Designing an antibody against bacterial HPr

How can an antibody cover a greasy patch while satisfying the polar groups around it? That is the problem on the bacterial phosphocarrier protein HPr, where exposed hydrophobic side chains on helices lie between positive charges and a strand edge. All structures and binding outcomes here are inferred by computation, not observed in experiments.

The target sequence is: MVSRIIEITNKSGLHVRPAARLSKAAEHCSSKVEIVYEGTVINAKSLLNIVSKAIAKGTEVELRCTGTNEEEDLEYMAEAFQNLE

The starting antibody Fv is: VH: DVQLQESGPSLVKPSQTLSLTCSVTGDSLSNLISSWIRKFPGNRLEYMGYVLSSGYIDYNPSLKSRISITRDTSKNQYYLDLNSVTTEDTATYYCANGLFDYWGQGTLVTVSA VL: DIVLTQSPATLSVTPGNSVSLSCRASQSVSNFLHWYQQKSHESPRLLIKYATQRASGIPSRFRGRGRGTRFRLSINSVETEDFGMYFCQQIYDSPVTFGGGTKLEIK

Computed backbone of the complex, before any changes:
């Protein structure tokens, strides 16, 4: 398992559209992809999980990847966070 | 408050397409996650899928080859098409919105020759 | 698919007494577990969201607890209007799944 702290920088935060882009990016990963926020483990492959917490701009979350390709998948997902609108 | 109402035929023949409409009032579809759920005889609930305002769709893998969920934001309606039905598709069909906060009344659809 | 197992299948209770319903997940669903009530000829009604949070308008006699794989719904001082079916639901992983239900009936 590898992890990284990510600050949410896009204007709308993890609203429906950015959440859909993150879940789609996570589906491309072979790793288990999780977002940890306020003690809750969020399944990043689930749009419903991501939107349920209404995570706003300026919030820090832990991006966690577990699997054979965990380091590659962590970088891929971190980049996906950077490209949110 | 958001209100949902299912409409469509109550009887469908095997091998036909089951087509239902959900009419939404109290909020725009553009603000909602729009889903379909069904309840079989014997009280088993099954999630069918959802559609977003953007057109993004998630389908239950068990239905993926037969299901289509579409929407018409100008009418504030969304739709279920289930192809090639059998008697095992007999169920009460519900539309639901948000994170399953709002449910329609449900409509019983019987698949019978 | 994540399987949710509810127990007991049927629970008979005298109004005024308290009950506890169980939902167990085949793998962790974190706190993404909801509870619904469904009375005869009605649609499901959301009672508890995210394992512990009462939905709007839900009386305080309904309380949820649990995390991960084990969840409970408690109803303190059951009222006659509380009889019906109770379902748990997970939205942690696709597809969304429901438990088989617990029927709460008058003793």
């Amino acid at each position: 398992m590898v992890s990284r702290i990510i600050e949410i920088t896009n204007k709308s935060g993890l609203h429906v559209r950015p959440a859909a882009r993150l879940s789609k990016a996570a589906e491309h990963c072979s790793s288990k992809v999780e977002i940890v926020y306020e003690g809750t483990v969020i399944n990043a492959k689930s749009l419903l999980n991501i939107v349920s917490k209404a995570i706003a701009k300026g919030t820090e979350v832990e991006l966690r990847c577990t699997g054979t390709n965990e380091e590659e998948d962590l970088e891929y997902m971190a980049e996906a966070f950077q490209n949110l609108e | 408050d958001v209100q949902l109402q299912e409409s469509g035929p109550s009887l469908v023949k095997p091998s036909q397409t089951l087509s239902l409409t959900c009419s939404v009032t109290g909020d725009s579809l553009s603000n909602l996650i729009s889903s379909w759920i069904r309840k079989f005889p014997g009280n088993r609930l099954e999630y069918m899928g959802y559609v977003l305002s953007s057109g993004y769709i998630d389908y239950n893998p068990s239905l993926k080859s037969r299901i289509s969920i579409t929407r018409d934001t100008s009418k504030n309606q969304y739709y279920l098409d289930l192809n090639s039905v059998t008697t095992e598709d007999t169920a009460t069909y519900y539309c639901a919105n948000g994170l399953f906060d709002y449910w329609g009344q449900g409509t019983l659809v019987t698949v019978s020759a | 698919d994540i399987v949710l197992t509810q127990s007991p299948a049927t629970l008979s209770v005298t109004p005024g007494n308290s009950v506890s319903l169980s939902c167990r997940a085949s793998q962790s669903v974190s706190n993404f577990l909801h509870w619904y009530q469904q009375k005869s000829h009605e649609s499901p009604r959301l009672l508890i969201k995210y394992a512990t949070q009462r939905a709007s308008g839900i009386p305080s006699r309904f309380r949820g607890r649990g995390r991960g794989t084990r969840f409970r719904l408690s109803i303190n001082s059951v009222e006659t209007e509380d009889f019906g079916m109770y379902f748990c639901q997970q939205i942690y992983d696709s597809p969304v799944t429901f438990g088989g239900g617990t029927k709460l009936e008058i003793k």

Binder residues are marked HC (heavy chain) or LC (light chain) and numbered sequentially along each chain; unmarked residues belong to the target. Each mutant is compared with the baseline, the best design so far.

Q: HC L99 in CDR-H3 touches L48 and S52, while LC F32 in CDR-L1 lies against T40, I42, N49 and K53. What do HC L99D and LC F32Y do together?

A: The mutant ranks worse, with no reliable pose. Burying a charge beside L48 may be costly, but the edits are not separated.

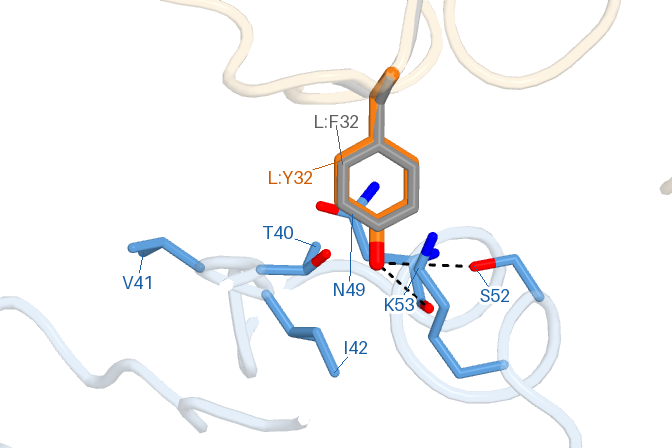
LC F32Y near I42, N49 and K53, with the old side chain gray, the new one orange and target residues blue. Here and below, any dashes link polar atoms that lie close in one sampled model; the text counts only contacts that most of the models share.

Q: LC Y92 in CDR-L3 rests on N43 and hydrogen-bonds through its backbone to N43 and N49. What about LC Y92A?

A: Predicted binding is much weaker, and the pose becomes uncertain. Alanine has the same backbone groups, so the ring probably supplies packing or holds the loop in place.

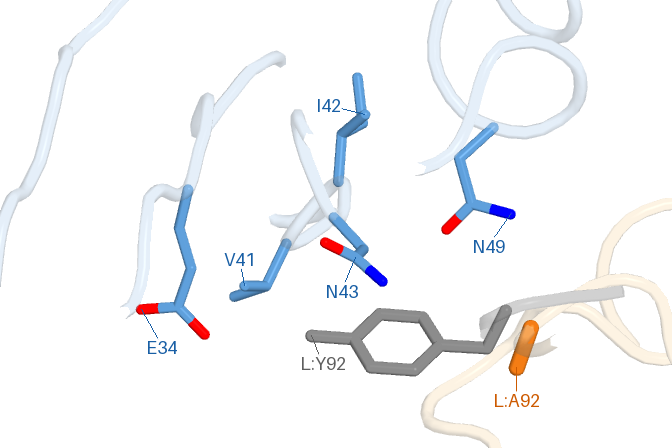
LC Y92A near V41, N43 and N49.

Q: HC G55 in CDR-H2 has no stable target contact. What follows from HC G55E?

A: The modelled interface improves greatly, and this becomes the baseline. The glutamate only grazes K24, but HC Y56 now packs against K24 and HC Y50 against L47. Charge attraction or a resettled loop could explain the gain.

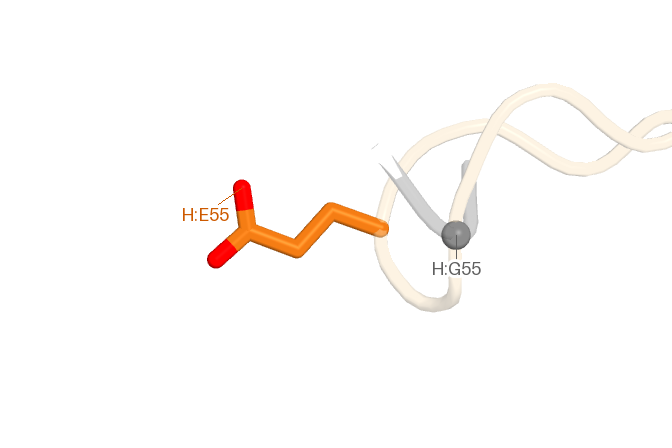
HC G55E, with the old binder overlaid on the new pose and no target residue near enough to draw.

Q: HC I33 in CDR-H1 touches L47 and L48, and LC I91 in CDR-L3 touches L48. How do HC I33L and LC I91V fare?

A: They rank much worse. HC L33 keeps only L47, while LC V91 retains L48 and adds a backbone hydrogen bond to S46. LC F32 shifts from K53 to S52. The leucine patch may demand a precise shape.

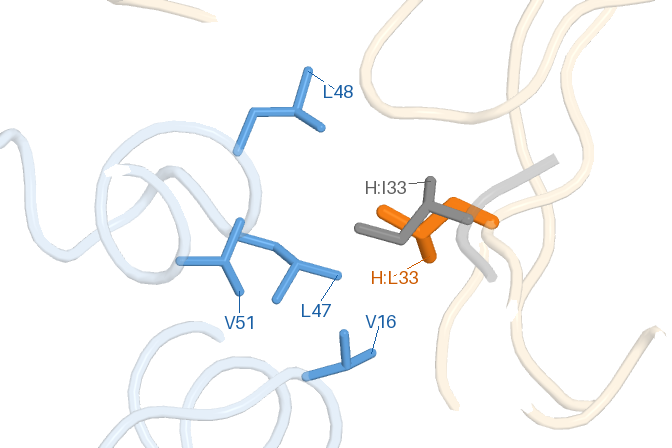
HC I33L near L47 and L48.

Q: LC S30 in CDR-L1 packs on V41 and hydrogen-bonds to its backbone. What if LC S30T accompanies HC I33V, at the position covering L47 and L48?

A: The modelled interface deteriorates sharply. HC V33 loses L48, and LC T30 merely brushes V41, without the hydrogen bond. Either loss could be responsible.

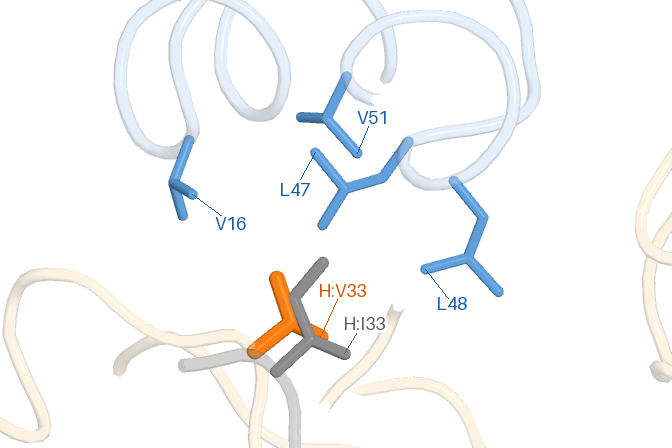
HC I33V near L47 and L48.

Q: What about LC S30F with LC F32L, replacing the serine on V41 and the ring over I42 and N49?

A: Predicted binding is far weaker, and no dependable pose emerges. Phenylalanine lacks serine's hydroxyl and leucine lacks a flat face; both differences may matter.

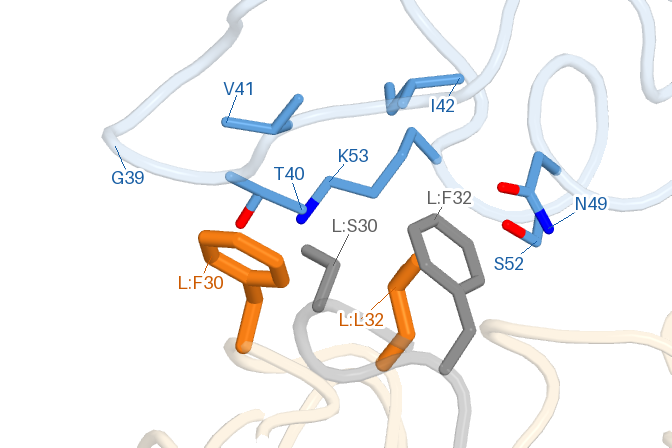
LC S30F and LC F32L near V41, I42 and N49.

Q: HC Y56 in CDR-H2 lies against A20 and K24, and LC I91 against L48. What do HC Y56Q and LC I91T bring?

A: This mutant ranks worse. HC Q56 keeps only A20, LC T91 trades L48 packing for a backbone hydrogen bond to N49, and LC F32 loses K53. Smaller polar side chains seem to cover these surfaces less well.

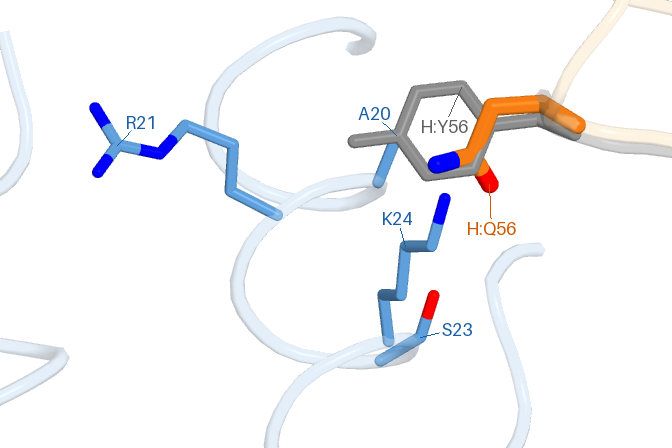
HC Y56Q near A20 and K24.

Q: HC Y50 in CDR-H2 covers L47 and L48. What happens when HC Y50F joins LC F32L, at the position over I42 and N49?

A: The design ranks far worse and cannot be placed with confidence. The missing hydroxyl's effect cannot be distinguished from the missing ring's.

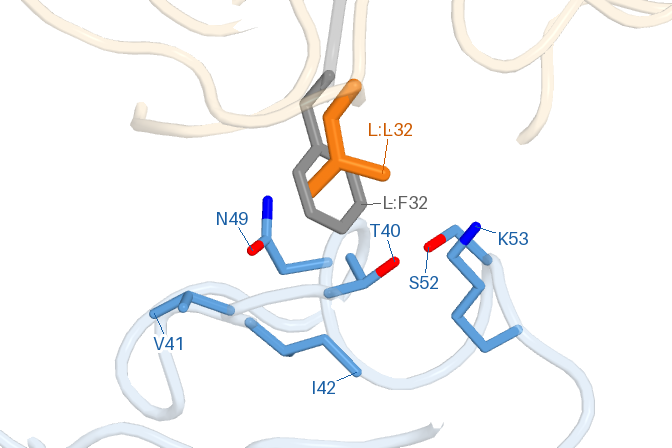
LC F32L near I42, N49 and K53.

Q: HC E55 grazes K24, and LC S94 in CDR-L3 has no steady partner. What comes of HC E55G with LC S94N?

A: Predicted binding is much weaker. LC N94 scarcely reaches K45 and S46. HC L52 gains L47, but HC Y56 loses A20 and K24. This fits the idea that glutamate helps seat CDR-H2, though the asparagine may also contribute.

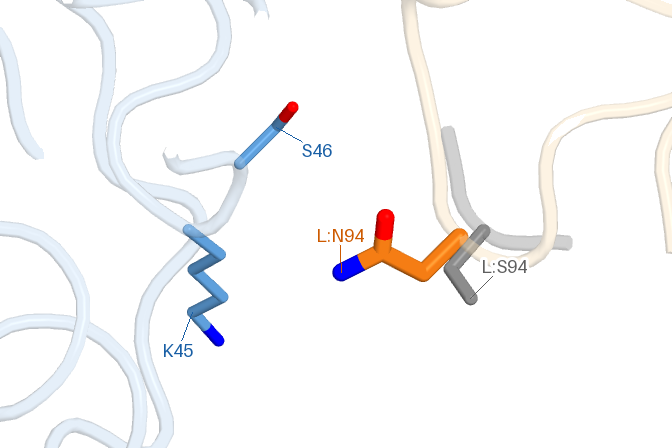
LC S94N near K45 and S46.

Q: HC L52 in CDR-H2 touches V16, and LC Y92 holds N43 and N49. How do HC L52I and LC Y92W compare?

A: The modelled interface deteriorates. HC I52 adds L47, and LC W92 keeps the backbone hydrogen bonds while reaching V41 and I42. However, LC S30 loses its V41 packing and LC D93 its hydrogen bond to N43. The larger ring may displace its neighbours.

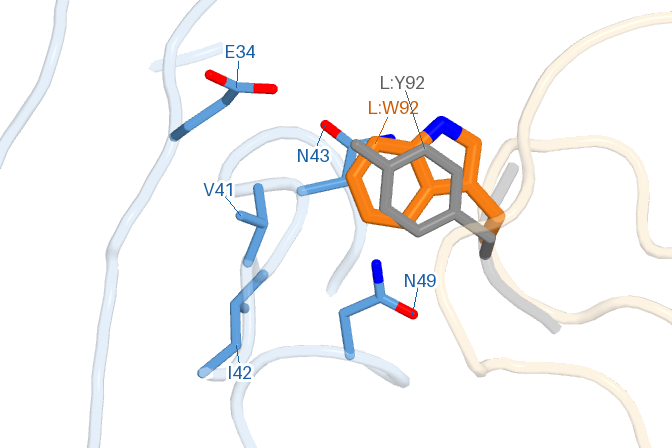
LC Y92W near V41, I42 and N43.

Q: What if the serine on V41 and the ring spanning T40, I42, N49 and K53 change through LC S30R and LC F32M?

A: The mutant ranks much worse. LC R30 forms a salt bridge with E34, but approaches the positive K32 and R64 and loses the V41 hydrogen bond. LC M32 covers only I42 and N49. Repulsion and reduced packing plausibly outweigh the salt bridge.

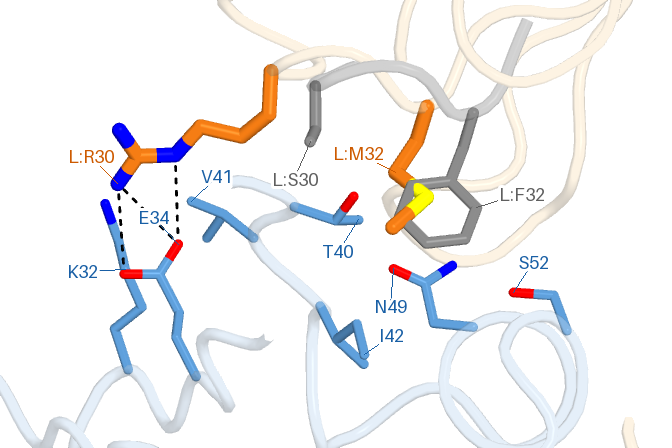
LC S30R and LC F32M near target K32, E34, V41 and I42.

Q: LC N31 in CDR-L1 lightly touches T40 and K53, which LC F32 also contacts. What do LC N31E and LC F32Y change?

A: Predicted binding is about the same, so the baseline stays. LC E31 hydrogen-bonds to T40. LC Y32 loses K53 but hydrogen-bonds to S52 and the N49 backbone. Tyrosine appears tolerable here, casting suspicion on HC L99D in the first mutant.

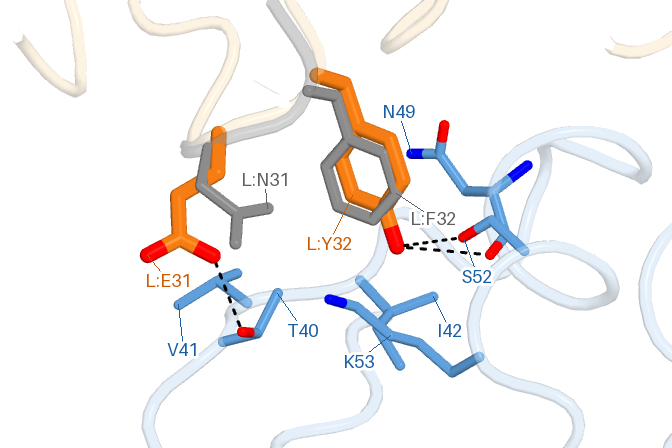
LC N31E and LC F32Y near T40, N49 and S52.

Q: HC L52 rests on V16. What does HC L52N do alone?

A: The modelled interface deteriorates greatly. The asparagine leaves V16 and touches L47 instead. A polar amide is probably a poor cover for this hydrophobic spot.

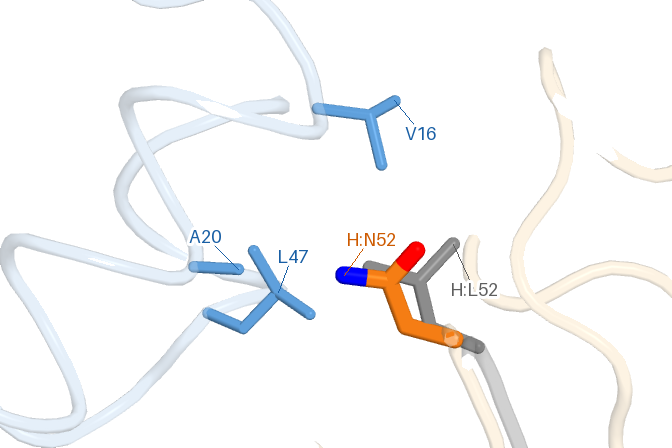
HC L52N near V16 and L47.

Q: And LC F32L alone, replacing the ring on T40, I42, N49 and K53?

A: It ranks far worse. Leucine retains only N49, and new contacts from LC N31 to T40 and HC I33 to V51 do not compensate. A broad aromatic face seems necessary, and its loss could account for the earlier pairs containing this edit.

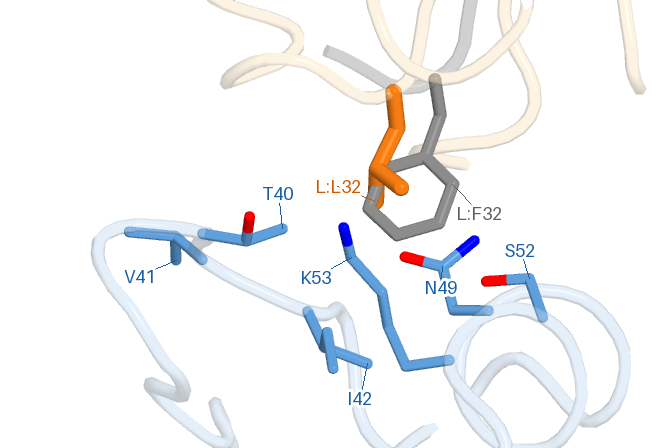
LC F32L near T40, I42, N49 and K53.

Q: LC N31 skims T40 and K53, while LC Y50 in CDR-L2 packs against S52. What follows from LC N31D with LC Y50Q?

A: Predicted binding is stronger, and both edits enter the baseline. LC D31 hydrogen-bonds to T40 and forms a salt bridge with K53. LC Q50 packs against K53 and hydrogen-bonds to it and to the S52 backbone, although LC D93 loses its bond to N43. Polar partners appear to suit this lysine, with the credit belonging to the pair.

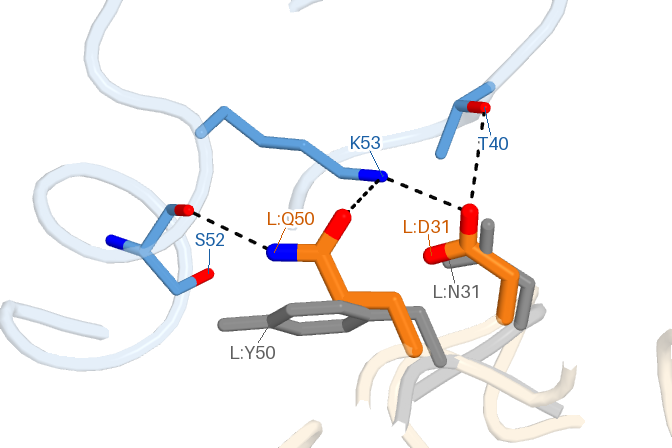
LC N31D and LC Y50Q near T40, S52 and K53.

Q: HC L29 in CDR-H1 makes no lasting target contact. What about HC L29V?

A: The ranking is essentially unchanged, and the edit is not kept. Valine has no steady contact either. Elsewhere, LC R67 hydrogen-bonds to the G39 backbone and HC R71 no longer sits near the like-charged R17, without evident benefit.

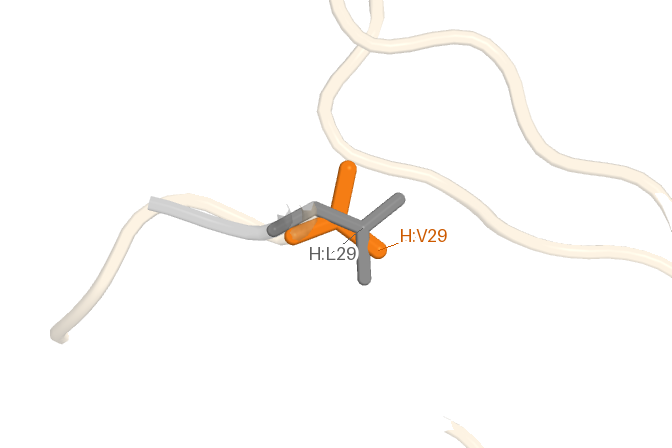
HC L29V, with no target residue near enough to draw.

Q: HC D101 in CDR-H3 has no stable target partner. What does HC D101E do?

A: Predicted binding holds level, and the baseline stays. The glutamate keeps the charge and stays clear of the target. Hydrogen bonds appear from LC R67 to the G39 backbone and LC D93 to N43, but seem to add little.

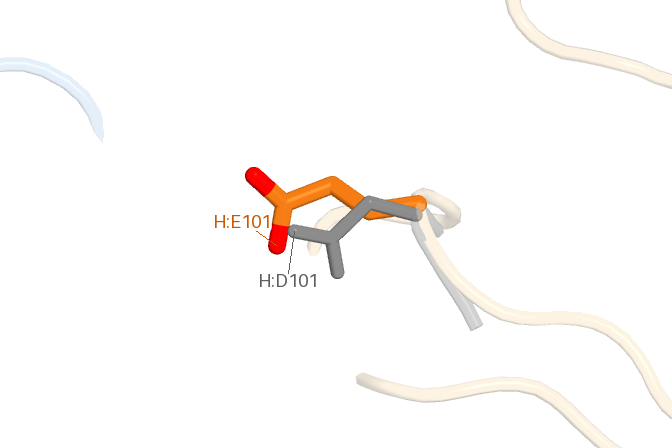
HC D101E, with no target residue close enough to show.

The best design carries HC G55E, LC N31D and LC Y50Q. It ranks far better than the start, with a confidently predicted interface.

Its sequence is: VH: DVQLQESGPSLVKPSQTLSLTCSVTGDSLSNLISSWIRKFPGNRLEYMGYVLSSEYIDYNPSLKSRISITRDTSKNQYYLDLNSVTTEDTATYYCANGLFDYWGQGTLVTVSA VL: DIVLTQSPATLSVTPGNSVSLSCRASQSVSDFLHWYQQKSHESPRLLIKQATQRASGIPSRFRGRGRGTRFRLSINSVETEDFGMYFCQQIYDSPVTFGGGTKLEIK

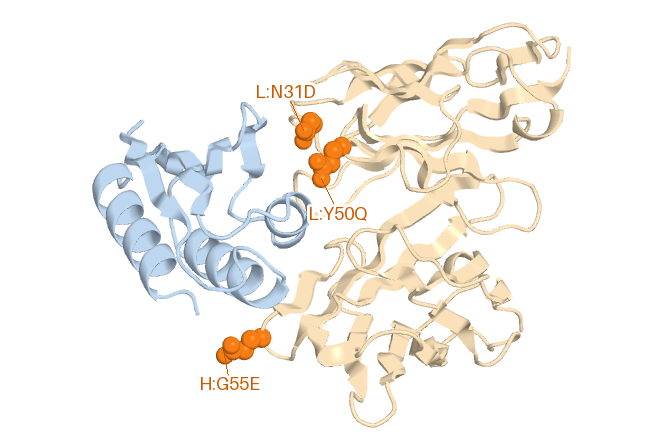
The final complex, with the target pale blue, the binder pale orange and side chains that differ from the start as orange spheres.

What does this target want? The predictions favor a closely fitted hydrophobic cover for V16, L47 and L48, supplied by HC I33, HC Y50, HC L52, HC F100 and LC I91, with HC L99 alongside on S52. They favor aromatic rings at LC 32 over I42 and N49, at LC 92 on N43, and at HC 56 against A20 and K24. The small LC S30 appears well suited to the V41 backbone.

Around the rim, the predictions favor glutamate at HC 55 near K24, and aspartate at LC 31 together with glutamine at LC 50 around K53. They argue against polar residues on the hydrophobic patch, removing the light-chain rings, and probably bulk or positive charge at LC 30. Even conservative swaps within the core deserve caution, and extra contacts alone do not ensure stronger predicted binding.